An exposed stretch of β-strand poses a double chemical problem for a binder. Its polar backbone needs hydrogen-bond partners once water is displaced, while its nonpolar side chains need a surface that fits them. Here the strand belonged to filamentous hemagglutinin, and the binder was an 84-residue minibinder.

Target sequence: MQTKVDVAVMIGSGVPASLRAAGQSVCWVVLLNGERRGTAFSSREEAQECKAAWLAQLNAEAPDSLH

Starting binder: SIRLLEEGADVIIIFPDHEHPNEYVVQVYTILVRKTRKAPRYLRLLRLYGRIAAVYPKYVVVRVRVSPKVLPRIIDELVEIANQ

Co-folded model of the target and the binder:
């Protein structure tokens, strides 16, 4: 059993108010097994870096911490 | 990803772990469209690039076939609908 780490883009009213005030109706998020973790990002690159950090951390942890 | 719809997202695009390194190669993207008043406009756009794969009570799943080079334009068009 593996933890799945995805990057997703959200479009619409779920975008944080600060990004919407800056004219953005899009944000990028990281999902662990379909659940959002961490902050919303304004760019895909930031979200990909966050994903890479999660994968590195998960690879370093013992498997039984995934219950 | 259904949780993101509950957070108020109108449209969600799930990116695969690995996109093809050639940006011109067509890939399939899974896009979730929440059933709101704007849903018909989102779906009309997405149907130009793909097909409805499933219909659930609160959202529609669309599978879109485009290259990574084209996808940003689709996102921009979705945002335009969101801002209306």
């Amino acid at each position: 059993m593996q933890t799945k780490v995805d990057v997703a883009v959200m479009i619409g009213s779920g975008v944080p108010a600060s990004l919407r005030a800056a004219g953005q109706s899009v944000c990028w998020v990281v999902l662990l097994n379909g659940e959002r973790r961490g902050t919303a990002f304004s760019s895909r690159e930031e979200a990909q870096e966050c994903k890479a950090a999660w994968l590195a951390q998960l690879n370093a942890e013992a498997p039984d911490s995934l219950h | 990803s259904i949780r993101l719809l509950e957070e108020g997202a109108d449209v969600i695009i799930i990116f695969p772990d690995h996109e093809h390194p050639n940006e011109y190669v067509v890939q399939v993207y899974t896009i979730l469209v929440r059933k709101t008043r704007k849903a018909p406009r989102y779906l009309r756009l997405l149907r130009l690039y793909g097909r409805i794969a499933a219909v659930y009570p609160k959202y529609v799943v669309v599978r879109v076939r485009v290259s990574p080079k084209v996808l940003p334009r689709i996102i921009d068009e979705l945002v335009e609908i969101a801002n209306q």

Every structure and binding outcome described here was computed rather than measured.

In the starting model, binder residues 10 to 15 ran alongside target residues 7 to 11, joined by backbone hydrogen bonds, with the binder's first and third helices also touching the target. Each trial modified the parent sequence, meaning the best design up to that point.

Trial 1 was p.Val11Phe + p.Asp17Arg + p.Ala82Tyr. Binder Val11 had paired with the backbone of target Ile11, loop residue Asp17 lay near the like-charged target Asp6, and Ala82 in the third helix grazed target Ile11 and Gly12. The variant came out behind in the prediction and was dropped. It had no reliable pose, so crowding by the aromatic rings was only a possible explanation.

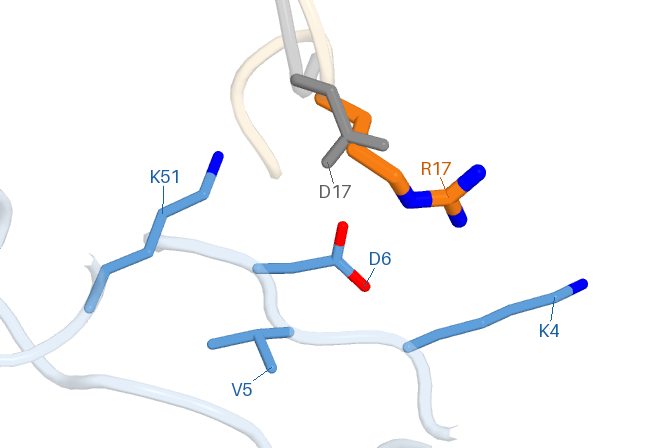
The p.Asp17Arg site with target Lys4, Asp6 and Lys51, showing the old side chain in gray, the new one in orange and target residues in blue. Only one of the repeated predictions is pictured each time, with dashes for its possible hydrogen bonds; the description keeps to bonds found in a majority of the models.

Trial 2 combined p.Ala9Val + p.Ile13Arg + p.Ile14Thr. Binder loop residue Ala9 had rested on target Met10, while in the first strand Ile13 both paired with and packed against target Val9, and Ile14 touched target Asp6. The result was expected to be a weaker binder. The model could not place it confidently, perhaps because arginine brought a charge to a nonpolar contact.

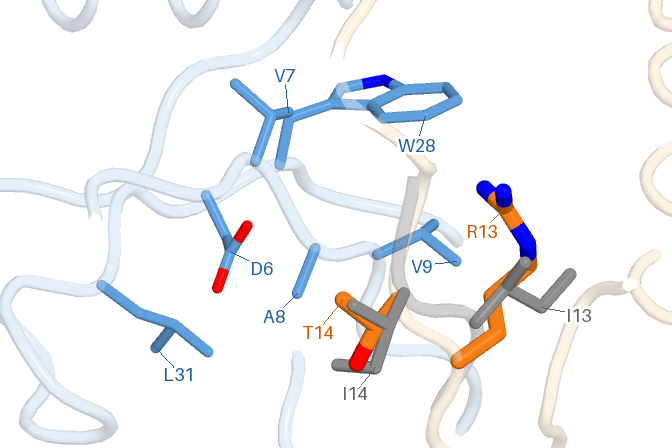
Mutations p.Ile13Arg + p.Ile14Thr beside target Asp6, Val9 and Trp28.

Trial 3 made p.Leu4Gln + p.Glu7Gln + p.Ile13Glu. In the binder's first helix, Leu4 had contacted target Met10, Val29, Leu31 and Arg36, and Glu7 formed a salt bridge with that arginine; Ile13 covered target Val9. This variant was less likely to bind, by the model. No dependable pose emerged, plausibly because greasy side chains became polar and the bridge lost a charge.

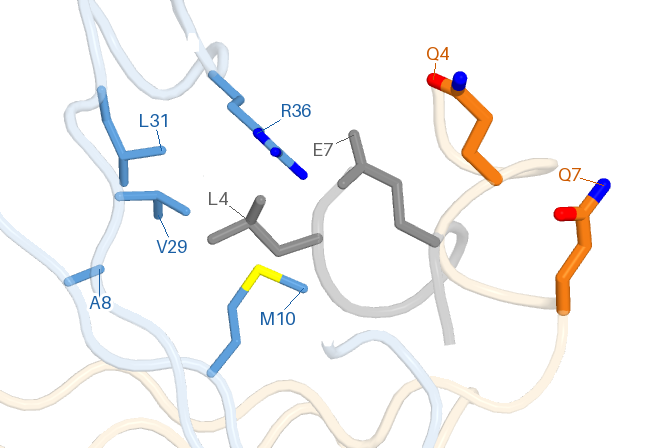
Mutations p.Leu4Gln + p.Glu7Gln laid onto the parent's pose, with target Met10, Val29, Leu31 and Arg36.

Trial 4 tested p.Asp17Lys, reversing the charge near target Asp6. The prediction was essentially unchanged, and the parent sequence stayed. Lys17 made a backbone hydrogen bond to target Lys51, and binder Val79 met target Val26. Repulsion between the aspartates had apparently cost little.

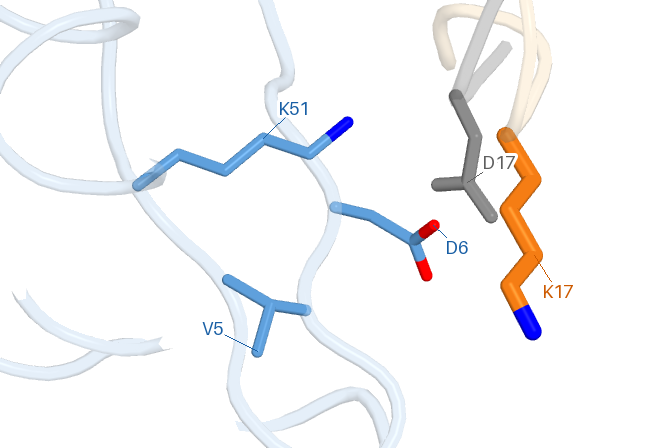
Mutation p.Asp17Lys near target Val5, Asp6 and Lys51.

Trial 5 introduced p.Phe15Pro just past the binder's first strand. Phe15 had paired with the backbone of target Val7 and touched target Val7, Val9, Trp28 and Arg44. The variant was expected to be a much stronger binder and became the parent sequence. Pro15 lay against target Asp6 and Val7, binder Asp17 left target Asp6 for Lys4, and binder Ile75 and Val79 reached target Val9 and Val26, respectively. Proline cannot donate a backbone hydrogen bond, but its compact, rigid ring may have shaped the loop and let the third helix settle closer.

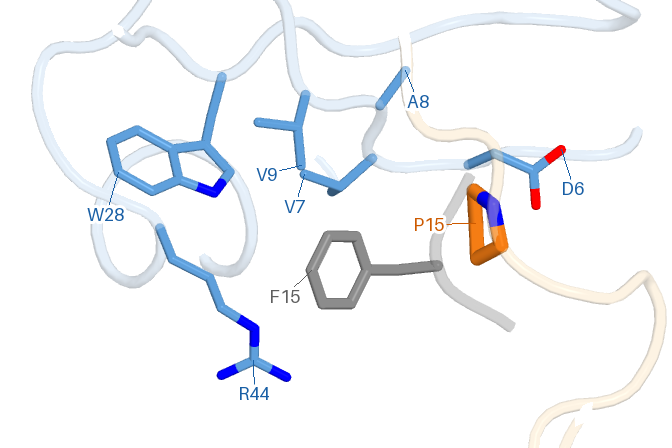
Mutation p.Phe15Pro among target Asp6, Val7, Val9, Trp28 and Arg44.

Trial 6 was p.Asp10Thr + p.Ile12Val + p.Pro15Asn. Binder Asp10 had paired with target Ile11 and touched target Gly12, Ile12 grazed target Val9, and Pro15 met target Asp6 and Val7. The combination was computed to be strongly unfavorable. Thr10 kept the pairing but lost target Gly12, and Asn15 only brushed target Val7. Losing proline probably contributed, although its share was not isolated.

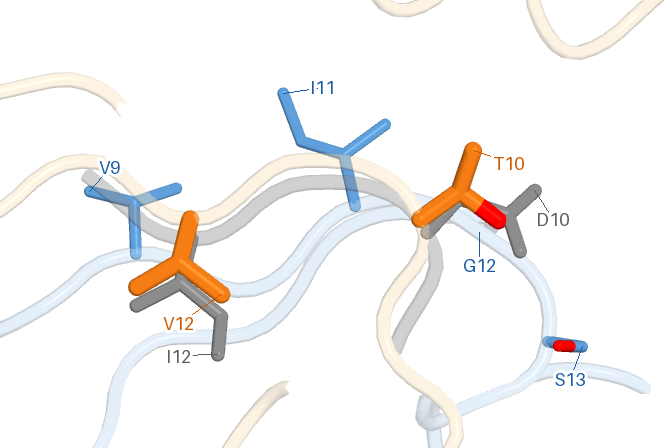
Mutations p.Asp10Thr + p.Ile12Val opposite target Val9, Ile11 and Gly12.

Trial 7 brought p.Ile12Val + p.Val28Arg + p.Arg51Ser, one in each of three binder strands. Only Ile12 had touched the target, lightly, at Val9. The variant came out about level in the prediction and was not kept. Contacts were unchanged, suggesting that these side chains contributed little to the interface.

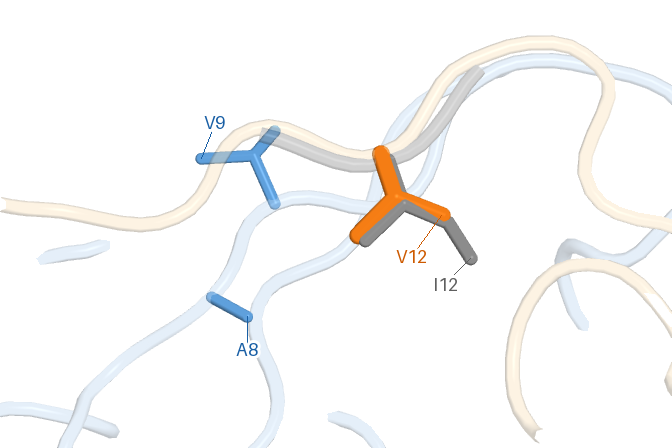
Mutation p.Ile12Val with target Ala8 and Val9.

Trial 8 made p.Ala9Phe, where alanine had rested on target Met10. The change was computed to be neutral and was not retained. Phe9 reached target Met10, Ile11, Gly14, Val15 and Cys27, while binder Leu4 lost target Val29. There seemed to be room for a ring, but wider contact brought no predicted gain.

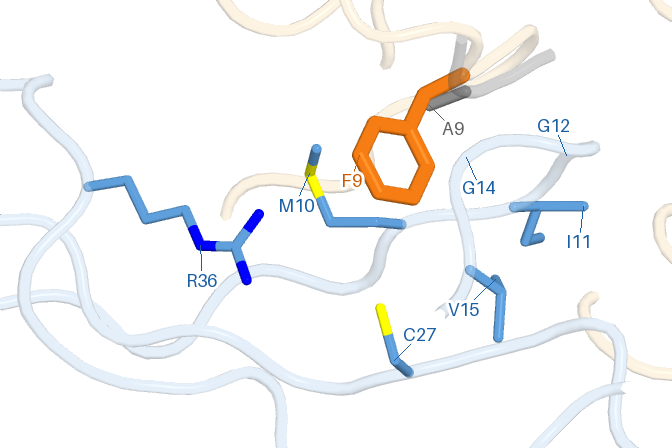
Mutation p.Ala9Phe among target Met10, Ile11, Val15 and Cys27.

Trial 9 combined p.Ala9Met + p.Ile13Asp + p.Asp17Ala. The old residues had touched target Met10, Val9 and Lys4, respectively, the last through a salt bridge. The variant came out far behind in the prediction. Met9 added target Gly14 and Val15, Asp13 still paired with target Val9, and Ala17 lost the bridge. Since positions 9 and 17 had tolerated other substitutions, a carboxylate against the target's valine was the likeliest cause.

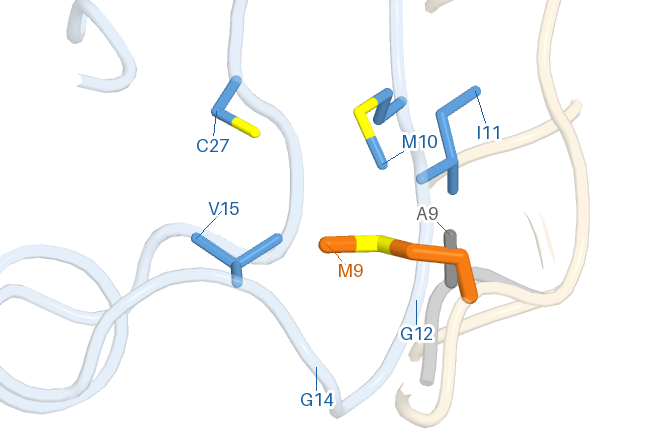
Mutation p.Ala9Met beside target Met10, Gly14 and Val15.

Trial 10 altered binder loops with p.Pro16Val + p.Asp17Glu + p.Lys58Met. Asp17 had bridged to target Lys4, and the others had no lasting target contact. The variant was more likely to bind, by the model, and became the parent sequence. Glu17 only grazed target Lys4, Val16 and Met58 stayed clear, and binder Pro15 lost its packing against target Val7. These contacts did not explain the gain.

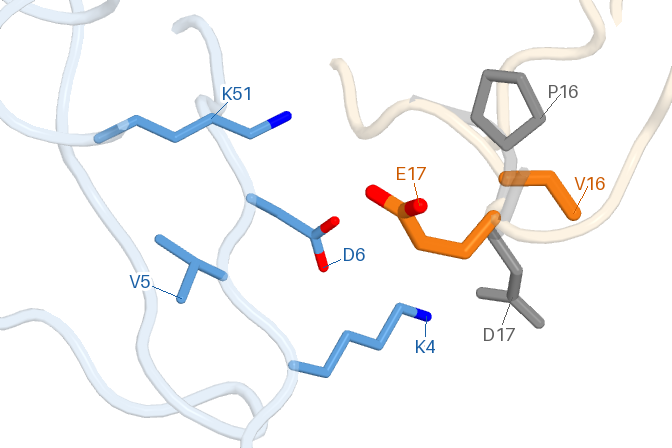
Mutations p.Pro16Val + p.Asp17Glu near target Lys4, Asp6 and Lys51.

Trial 11 tested p.Ile14Leu, at a strand position that had brushed target Ala8. Expected binding was about the same, so the parent sequence stood. Leu14 made no persistent contact, while binder Pro15 gained packing on target Asp6, Val7 and Ala8, apparently to little effect.

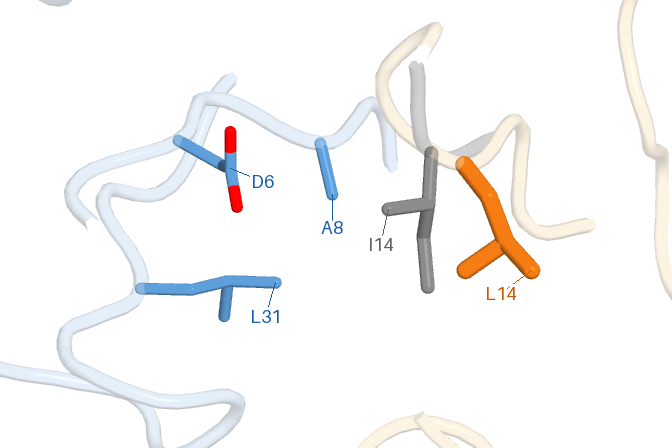
Mutation p.Ile14Leu with target Asp6, Ala8 and Leu31.

Trial 12 was p.Ala9Phe + p.Asp10Ile + p.Val79Asn. Binder Ala9 had met target Met10, Asp10 had engaged target Ile11 and Gly12, and Val79 had covered target Ser25 and Val26. A much weaker binder was expected. The pose shifted, Asn79 lost target Ser25, and binder Gly8 and Val11 gave up backbone hydrogen bonds as Glu7, Phe9 and Ile12 gained them. This suggested a slipped strand pairing, with positions 10 and 79 the main suspects because Phe9 alone had been neutral.

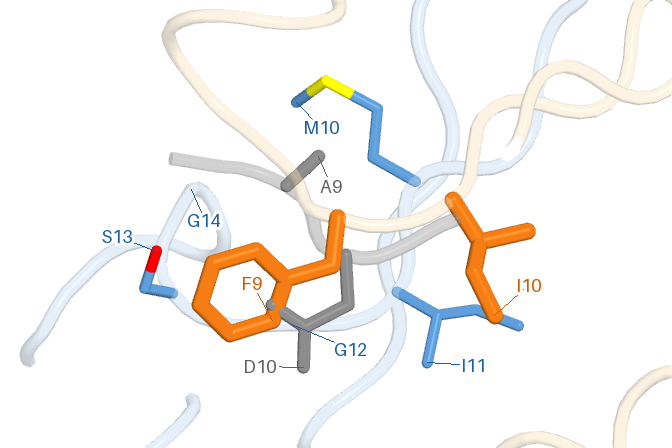
Mutations p.Ala9Phe + p.Asp10Ile along target Met10 to Gly14.

Trial 13 made p.Asp10Leu + p.Ile13Tyr + p.Ala82Leu. Binder Asp10 and Ile13 had paired with target Ile11 and Val9, and Ala82 had skimmed target Ile11 and Gly12. The variant was far less likely to bind, by the model. Again the pose moved: Leu10 packed against target Ile11, Leu82 met target Gly12, and Tyr13 left target Val9 for Leu31. A greasy residue at position 10 may have encouraged the altered alignment in both trials.

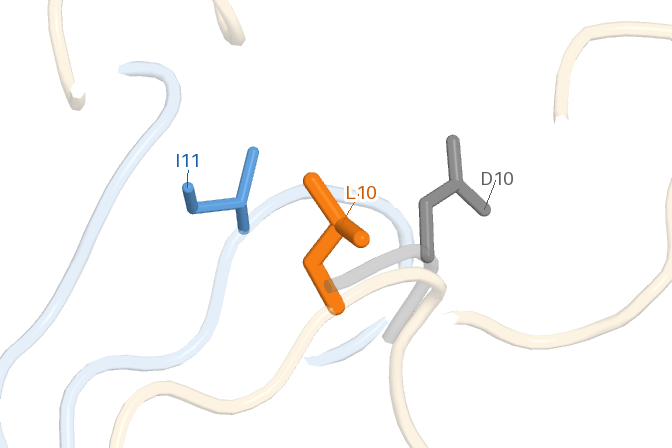
Mutation p.Asp10Leu beside target Ile11, with the old binder laid onto the new pose.

Trial 14 introduced p.Pro68Arg at a binder loop position without steady target contact. It was computed to be unfavorable and was set aside. Arg68 lay near target Arg44, although binder Glu19 gained a salt bridge to that residue. Charge repulsion or a looser loop may have mattered in this background.

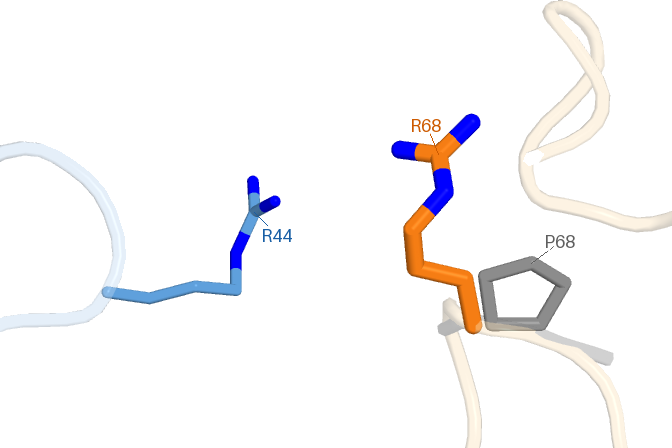
Mutation p.Pro68Arg and target Arg44.

Trial 15 combined p.Val11Met + p.Ile75Val + p.Leu78Glu. Binder Val11 had paired with target Ile11, while third-helix residues Ile75 and Leu78 covered target Val9 and Ile11. The prediction put this variant far behind. Met11 added packing on target Ile11 and Val75 kept its contact, but Glu78 hardly reached the target. Replacing a hydrophobic cover with a charge was a plausible cause.

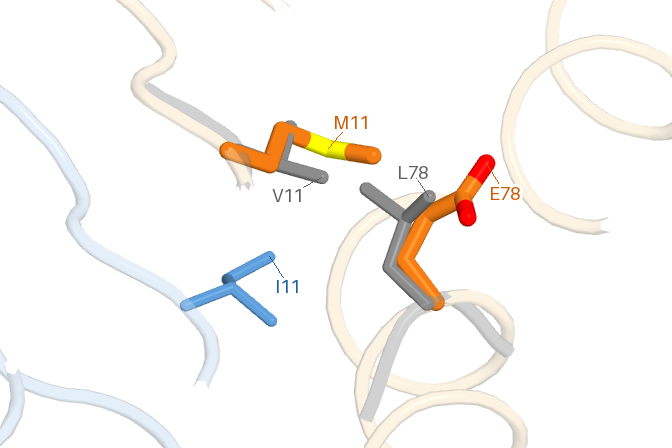
Mutations p.Val11Met + p.Leu78Glu around target Ile11.

Trial 16 was p.Ile14Leu + p.Val16Pro + p.Pro68Arg. Binder Ile14 had grazed target Ala8, and neither loop residue had a stable partner. The variant came out ahead in the prediction and became the parent sequence. Leu14 brushed target Ala8 and Leu31, binder Leu4 regained target Leu31, and Pro15 packed against target Asp6 and Val7, though Arg68 still approached target Arg44. Singly, Leu14 had been neutral and Arg68 unfavorable, so the gain probably depended on the restored Pro16 or on the combination.

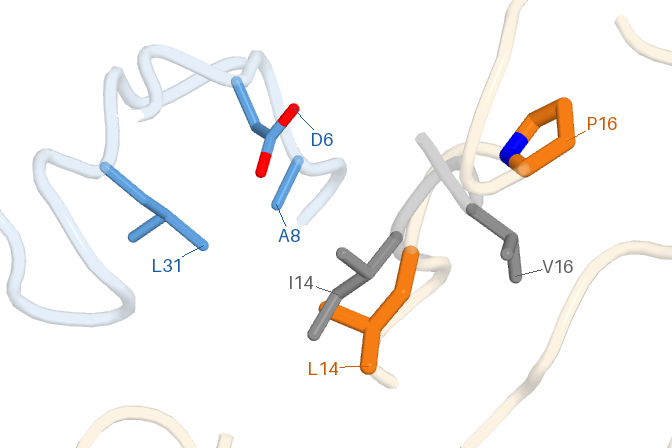
Mutations p.Ile14Leu + p.Val16Pro with target Asp6, Ala8 and Leu31.

Trial 17 made p.Ile13Ala + p.Glu19Gln + p.Asn83Leu. Binder Ile13 had covered target Val9, Glu19 had bridged to target Arg44, and Asn83 had hydrogen-bonded to target Ser25 and the Gly23 backbone. The set was computed to be highly unfavorable. Ala13 still paired with and touched target Val9, but Gln19 disengaged and Leu83 merely rested on target Ser25. A smaller side chain and the lost polar contacts could each have contributed.

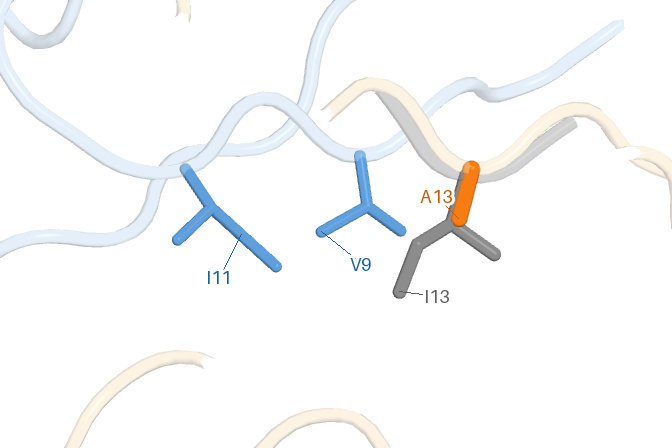
Mutation p.Ile13Ala opposite target Val9 and Ile11.

Trial 18 brought p.Ile12Val + p.Leu48Lys + p.Met58Tyr. Binder Ile12 had skimmed target Val9 and Met10, whereas Leu48 in the second helix and Met58 in a loop had no regular contact. The variant was about as likely to bind, by the model, and was not adopted. Val12 still grazed target Val9 and the others stayed clear, consistent with peripheral roles.

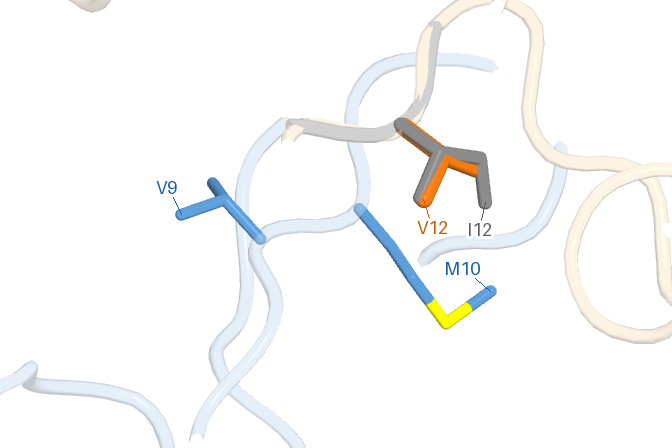
Mutation p.Ile12Val beside target Val9 and Met10.

The best design overall came from trial 16 and was expected to be a much stronger binder than the start. It carried p.Ile14Leu + p.Phe15Pro + p.Asp17Glu + p.Lys58Met + p.Pro68Arg.

Final binder: SIRLLEEGADVIILPPEHEHPNEYVVQVYTILVRKTRKAPRYLRLLRLYGRIAAVYPMYVVVRVRVSRKVLPRIIDELVEIANQ

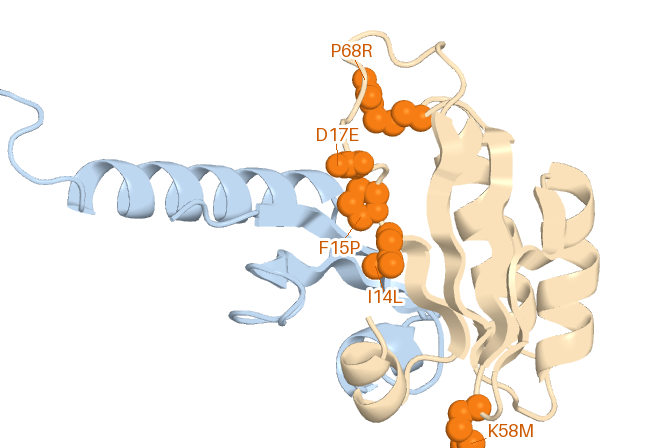
The whole final complex, with the target pale blue, the binder pale orange and side chains that differ from the start as orange spheres.

The predictions favored a binder whose Gly8, Asp10, Val11 and Ile13 hydrogen-bonded through their backbones to the target between Val9 and Gly14, followed by proline at position 15, the only single mutation to give a large gain. They favored aliphatic side chains around that pairing: Leu4 on target Met10, Val29 and Leu31, Ile13 and Ile75 on target Val9, Leu78 on target Ile11, and Val79 on target Val26. At the rim, the preferred design kept Glu7 and Glu19 opposite target Arg36 and Arg44, and Asn83 bonded to target Gly23 and Ser25.

The predictions disfavored variants with charged, aromatic or very small residues at binder position 13, replacements of Asp10, or polar residues at positions 4, 78 and 79, although each of these came with other mutations. Extra bulk at position 9 and trimming at position 12 were tolerated without predicted benefit, and Arg68, unfavorable alone, was no feature to copy in isolation.